# Side chains at an interface: a minibinder for acyloxyacyl hydrolase

The target is acyloxyacyl hydrolase from unclassified Pelagibacteraceae.

Target sequence: MKKYLLSLIIFVLSSNITISANSYSIFGGTYDYDDDNTTNLFGLNYHISNSEIDLINILTINPVIGGFITAESAYMFYGGFETNIGADSIYLNLSSSAGIYSNGDGKDLGNALQFKSEVNLFYSISKESRFGIGSHHISNAGLNSVNPGTNNYYLIYNRNF

Starting binder sequence: FLFLFMWGDDPVEHLEDVIDSLKDAIKYFRKEKAEASPEEAETISLHIEKGKVLLRFTKFDLRALKRLQRAARRRERRAASGGGGRRAAAR

All structures and changes in binding described here come from prediction, not measurement.

## 1. F3R + A72S

In the binder's N-terminal loop, F3 rests against target I61, F81, S95 and S96, while A72 in helix 2 meets target L143. The variant is expected to be a weaker binder, so the starting design remains the template, the best design so far. No reliable pose emerges. Both mutations add polarity beside hydrophobic target residues, and either could be responsible.

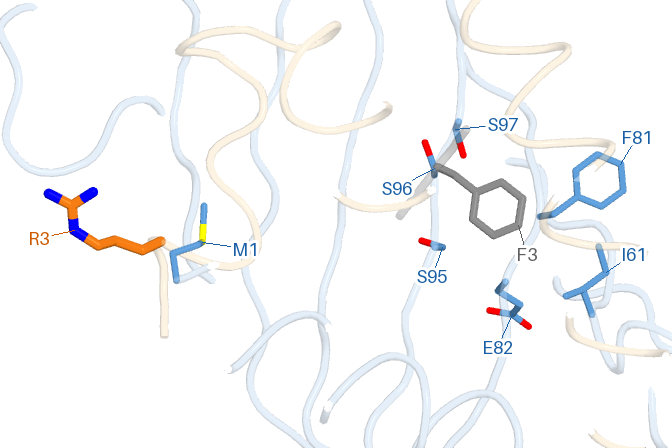
F3R overlaid on the template's pose, with the old side chain gray, the new one orange and target residues, including I61, F81 and S96, blue. The close-ups each come from a single predicted structure, whose polar contacts are dashed; the text follows the consensus of the predictions, so the two can differ.

## 2. L65N

Binder L65, in helix 2, only grazes target A141. Asparagine here is predicted to destabilize the complex greatly, and the binder cannot be placed with confidence. So slight a contact does not explain the loss. Leucine may instead support the binder's own fold, since asparagine is polar and a poor helix former.

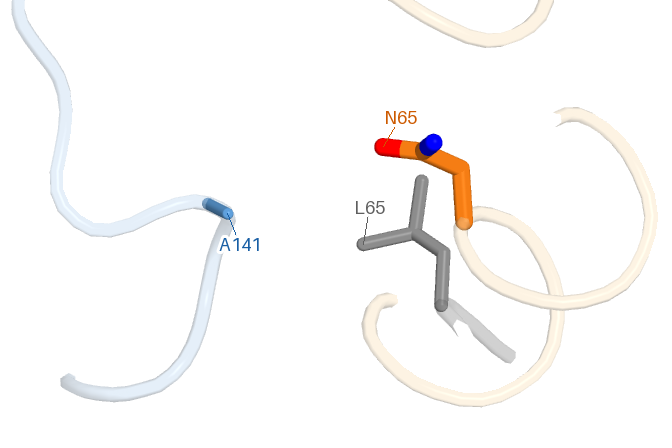
L65N beside target A141.

## 3. M6F + H47Y

Binder loop residue M6 makes a backbone hydrogen bond to target S117. H47, in helix 2, lies against target L13 and S14 and bonds to the L13 backbone. The pair is computed to be favorable and enters the template. F6 keeps the backbone bond, while Y47 keeps the packing without the hydrogen bond. Larger aromatic groups may fill these sites better, though neither mutation can be credited alone.

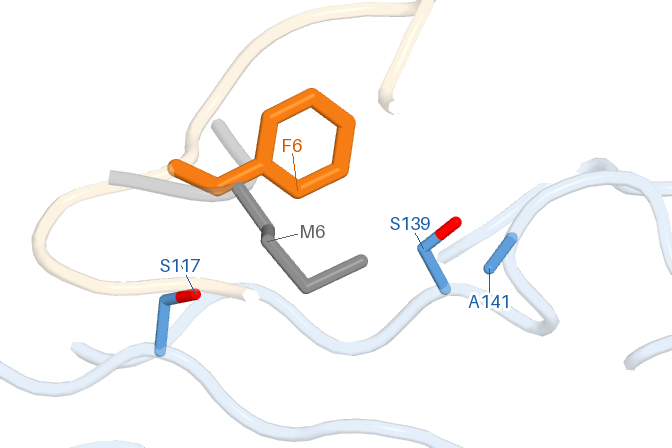
M6F with target S117, S139 and A141.

## 4. L4Y + F57R

Binder L4, in the loop, brushes target S96, and F57 in helix 2 covers target L55 and L59. This combination is predicted to destabilize the complex. Neither new residue holds a steady contact, and the pose shifts, taking binder K50 away from target L13 and N16 and onto I58. A charged arginine is plausibly a poor partner for two leucines, but Y4 may contribute.

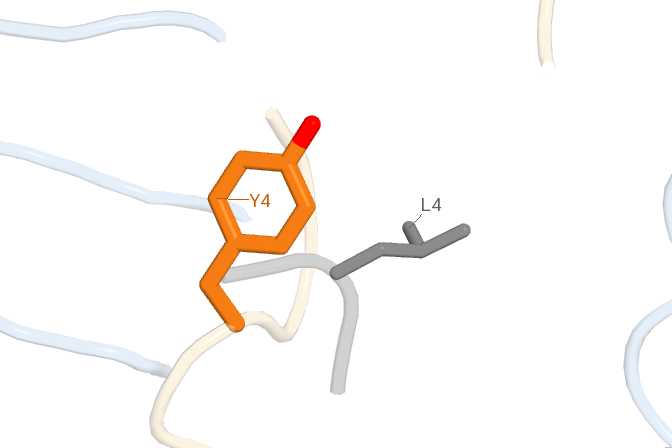
L4Y with the old binder overlaid on the new pose and no target residue near enough to draw.

## 5. F3L + L65N

In the current template, binder F3 makes backbone bonds to target S96 and S117 and leans on F115. Binder L65 still skims target A141. A much weaker binder is expected, and no dependable pose is found. L65N did similar damage alone, so it could account for this result without F3L.

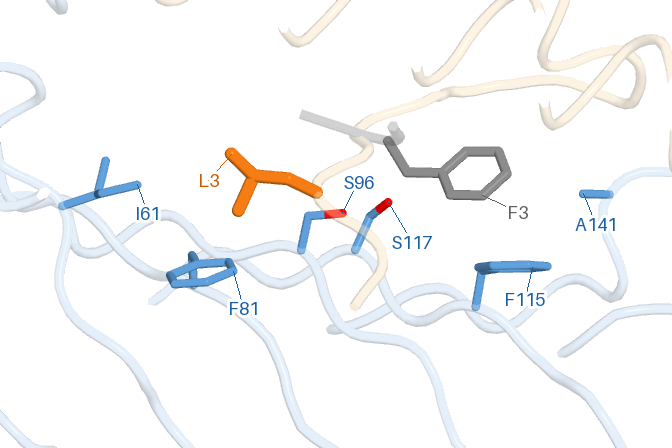
F3L overlaid on the template's pose, near target F81, S96, F115 and S117.

## 6. D20E + F57M

Binder D20, in helix 1, has no steady partner on the target, while F57 sits against target L55 and L59. Predicted binding is essentially unchanged, and the template stays. The longer E20 forms a salt bridge with target K2, and M57 retains only target L59. An exposed salt bridge may be worth little, or the two effects may cancel.

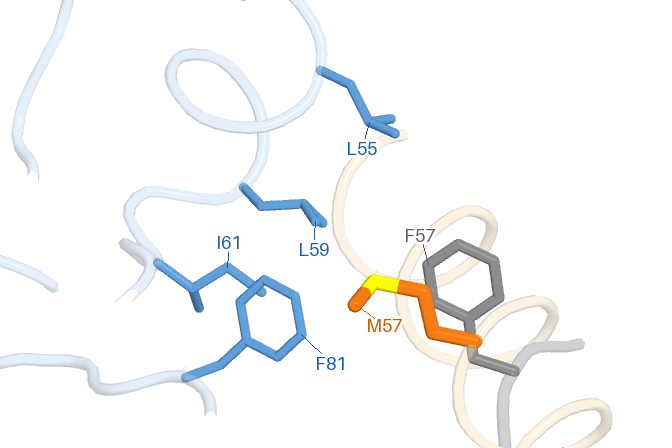
F57M with target L55, L59, I61 and F81.

## 7. L2N + F3L

Binder loop residues L2 and F3 both touch target F115, and F3 has backbone bonds to target S96 and S117. The change is computed to be neutral and is not kept. N2 just reaches target S96, and L3 has no lasting contact. These particular interactions appear dispensable.

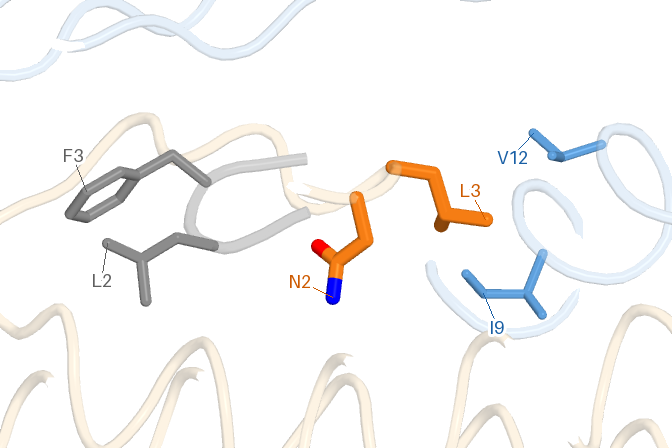
L2N + F3L with the old binder overlaid on the new pose, beside target I9 and V12.

## 8. L68A + R77A

Both positions lie in binder helix 2, where L68 lightly touches target L143 and R77 has no regular target contact. Together the alanines are predicted to stabilize the complex, and both are carried forward. A68 settles against target L143, while A77 stays out of contact. Binder L4 gains a backbone bond to target S96 and contact with F115, although binder K50 loses its bond to target T60. Small, helix-favoring residues may let the binder seat more closely.

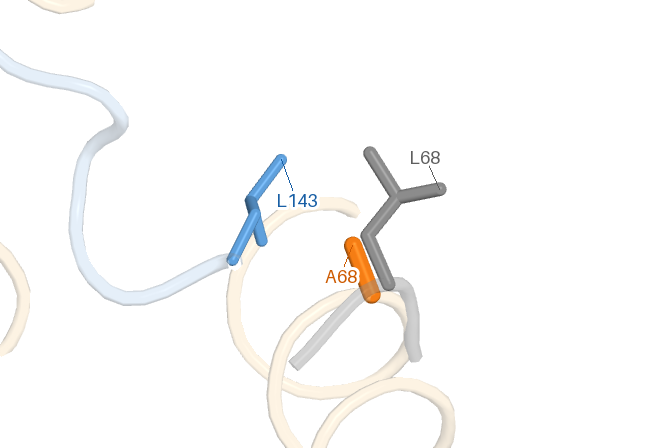
L68A next to target L143.

## 9. W7R + F29W

Binder loop residue W7 spreads over target strand residues S117 to V119 and S135 to H137. F29, in helix 1, meets target I10 and L13. The result is computed to be strongly unfavorable. R7 bonds to target S135 and touches H137 but covers much less of the strands, while W29 contacts target I10 and S14. Losing the broad indole ring at position 7 is the likelier cause, though it is not tested alone.

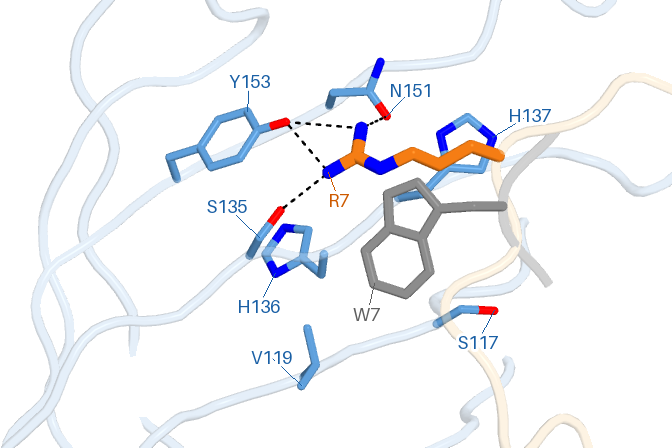
W7R among target S117, V119, S135, H136 and H137.

## 10. L4F + E76R

Binder L4 has a backbone bond to target S96 and rests on F115. E76, in helix 2, hydrogen-bonds to both the backbone and side chain of target S145. This variant is expected to be a far weaker binder. F4 keeps its backbone bond but loses F115, and R76 touches S145 without bonding. Arginine cannot accept hydrogen bonds as glutamate does, which may explain part of the loss.

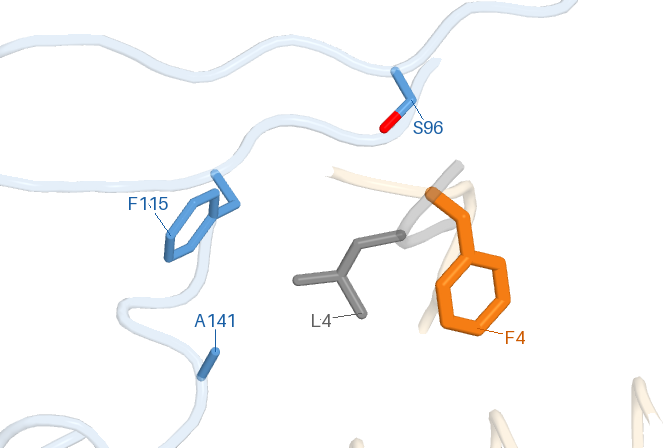
L4F with target S96, F115 and A141.

## 11. L4I + Y47G

Binder L4 engages target S96 and F115, while Y47 lies on target helix residues L13 and S14. The mutations are computed to be unfavorable. I4 keeps only the backbone bond, G47 scarcely reaches target L13, and binder L54 leaves target L59. Lost packing at both sites probably matters, and glycine may also loosen helix 2.

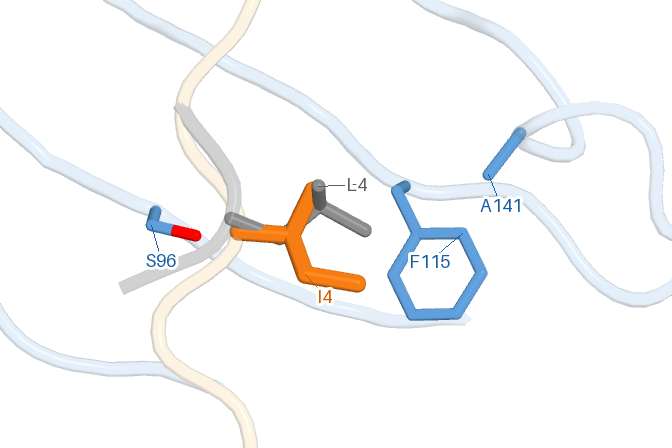
L4I with target S96, F115 and A141.

## 12. H14F

Binder H14, in helix 1, makes no consistent contact with the target. With phenylalanine, the design is expected to be a stronger binder and becomes the template. F14 has no steady target contact either, but binder F3 gains target F81 and S96 as binder F5 gives up target L94 and E118. The benefit seems indirect, perhaps through internal packing that repositions the loop.

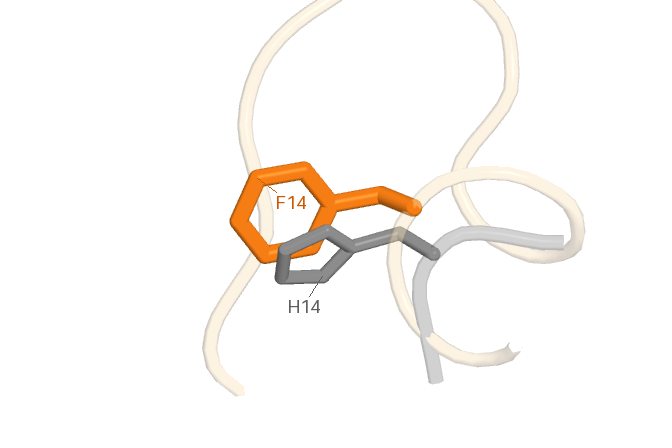
H14F, with no target residue close enough to show.

## 13. F1M

The binder's first residue, F1, makes only glancing contact with target F115. Methionine is predicted to leave the complex about as stable as before, so the template keeps F1. M1 finds no steady partner, while binder F5 picks up target S96. There was probably little side-chain contact to lose.

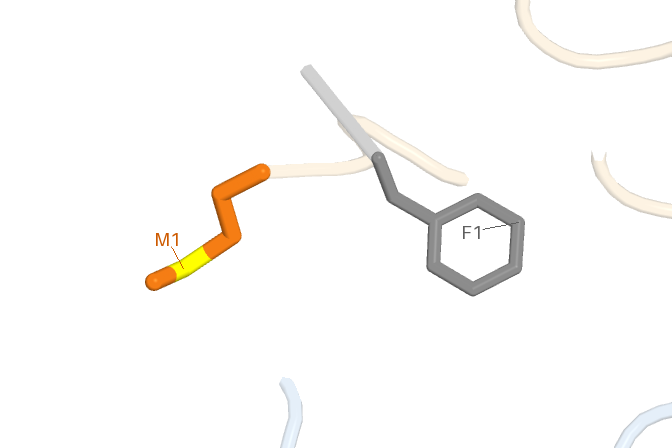
F1M with the old binder overlaid on the new pose and no target residue within drawing range.

## 14. F6Q + E49D

Binder F6 now lies against target H137, S139 and A141, besides its backbone bond to S117. E49, in helix 2, brushes target I58. The pair is predicted to destabilize the complex severely. Q6 keeps the backbone bond and adds a hydrogen bond to target S139, but the ring's packing is gone, and D49 holds no contact. A polar bond seems a poor exchange for aromatic packing, though aspartate may also weaken the helix.

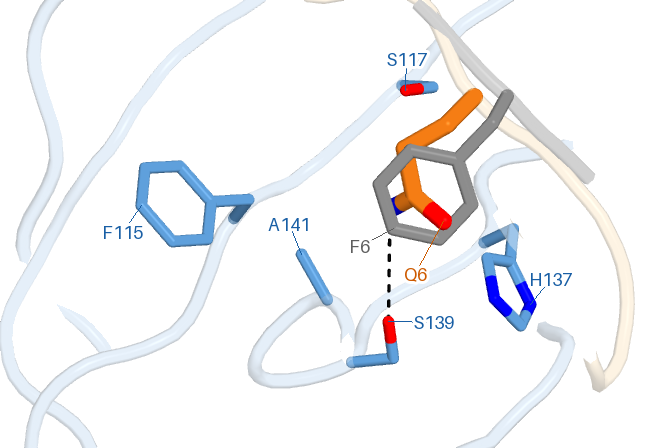
F6Q among target F115, S117, H137, S139 and A141.

## 15. A25V + K50M

Binder A25, in helix 1, sits just within reach of target L6, I9, I10 and L13. K50, in helix 2, runs along target L13 and I58 and bonds to the L13 backbone. The change is computed to be highly unfavorable. V25 presses on target L6 and I9, M50 moves to target L55, I56 and I58, and the binder loop loses some packing. Methionine cannot replace lysine's hydrogen bond, and valine may crowd the target helix.

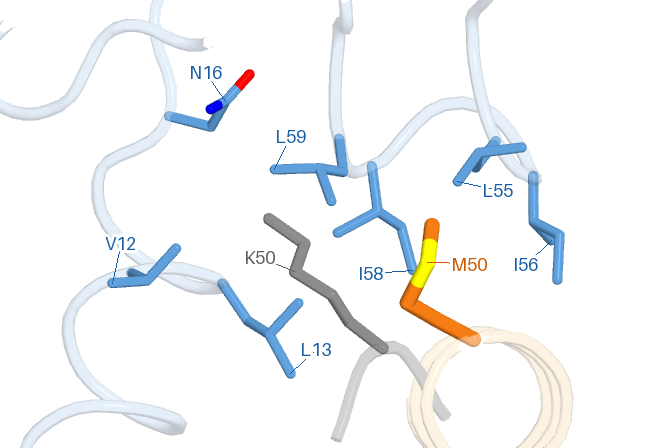
K50M near target L13, N16, L55, I56 and I58.

## 16. L4Y + A72V

Binder L4 contacts target S96 and F115, and binder A72 sits against target L143. The variant is expected to be a much weaker binder. With no trustworthy pose, contacts cannot explain why, but either larger side chain might be hard to accommodate. Every replacement of L4 has accompanied a loss, always alongside another mutation.

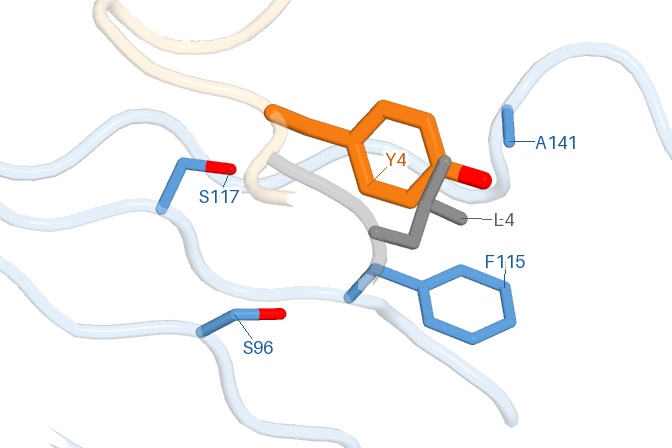
L4Y overlaid on the template's pose, with target S96, F115, S117 and A141.

## 17. K50L + Q69Y

Both of these binder helix 2 residues hydrogen-bond to the target backbone, K50 at L13 and Q69 at A141. Replacing them is predicted to destabilize the complex greatly, and the binder's placement becomes uncertain. Leucine's side chain cannot donate a hydrogen bond, and tyrosine differs from glutamine in reach and shape, so both polar anchors may be lost.

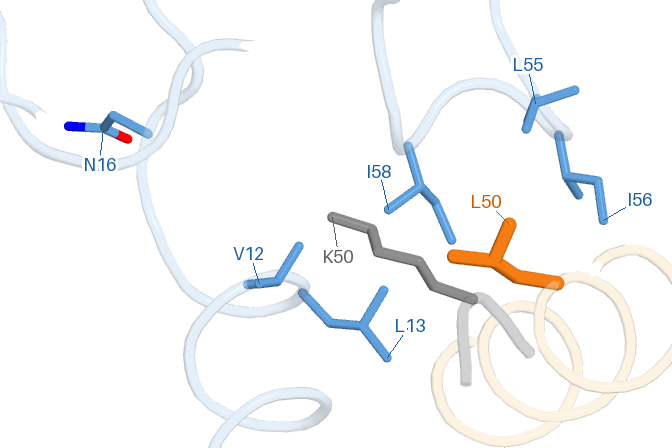
K50L overlaid on the template's pose, near target V12, L13, N16 and I58.

## 18. F5P + F57M

Binder loop residue F5 touches target S95, S117 and V119, while binder F57 rests on target L55. This pair is computed to be favorable and joins the template. P5 keeps target S117, and M57 grazes target L59. Binder F1 gains a backbone bond to target S96, and binder F6 takes over target F115 from L4. Since F57M was earlier part of a neutral pair, proline may be helping by stiffening the loop, but no variant isolates it.

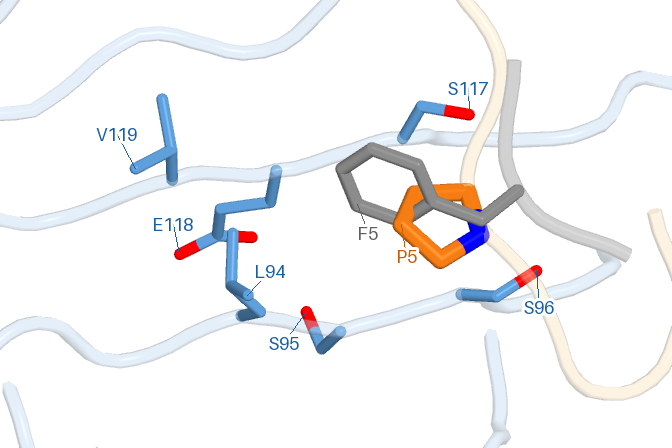
F5P with target L94, S95, S96, S117, E118 and V119.

## What this target wants from a binder

The best design carries F5P + M6F + H14F + H47Y + F57M + L68A + R77A. It is expected to be a far stronger binder than the starting design, and its interface is modelled with confidence.

Final binder sequence: FLFLPFWGDDPVEFLEDVIDSLKDAIKYFRKEKAEASPEEAETISLYIEKGKVLLRMTKFDLRALKRAQRAARRREARAASGGGGRRAAAR

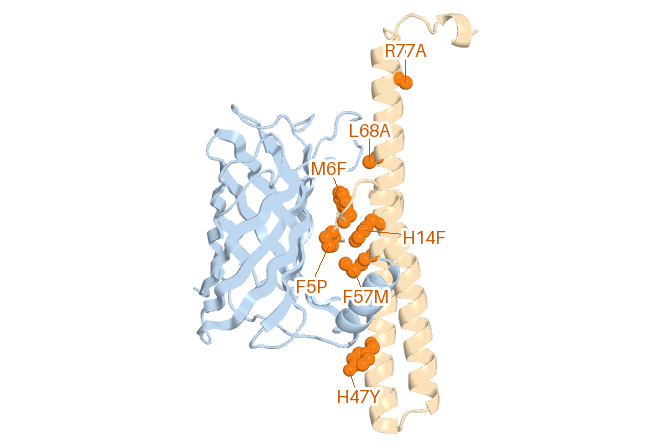
The final complex, with the target pale blue, the binder pale orange and side chains that differ from the start as orange spheres.

Along the target's strands, the predictions favor a binder loop that makes backbone bonds to target S96 and S117 and presents aromatic rings at positions 6 and 7. Binder F6 covers target F115, S139 and A141, while W7 covers target S117, V119 and H137. Leucine at 4 and proline at 5 suit this loop, and positions 1 to 3 tolerate some change.

Against the target's N-terminal helix and nearby I56, I58 and L59, the favored binder surface is mostly hydrophobic: V18, L22, Y28, F29, Y47, V53 and L54. Binder D17 pairs with target K2, and binder K50 bonds to the target backbone, at V12 and S15 in the final model. At the target loop from A141 to S145, the predictions favor small alanines at binder 68 and 72 beside target L143, with hydrogen bonds from binder Q69 and E76. Hydrophobic F14 and L65 are also favored in the binder despite little target contact, and these are the preferences supported by single mutations.

The predictions argue most directly against asparagine at binder 65. Paired mutations also warn against polar replacements at 6 and 7, arginine at 3 or 57, glycine at 47, replacing L4, extra bulk at 25 or 72, and giving up the hydrogen bonds of K50, Q69 and E76.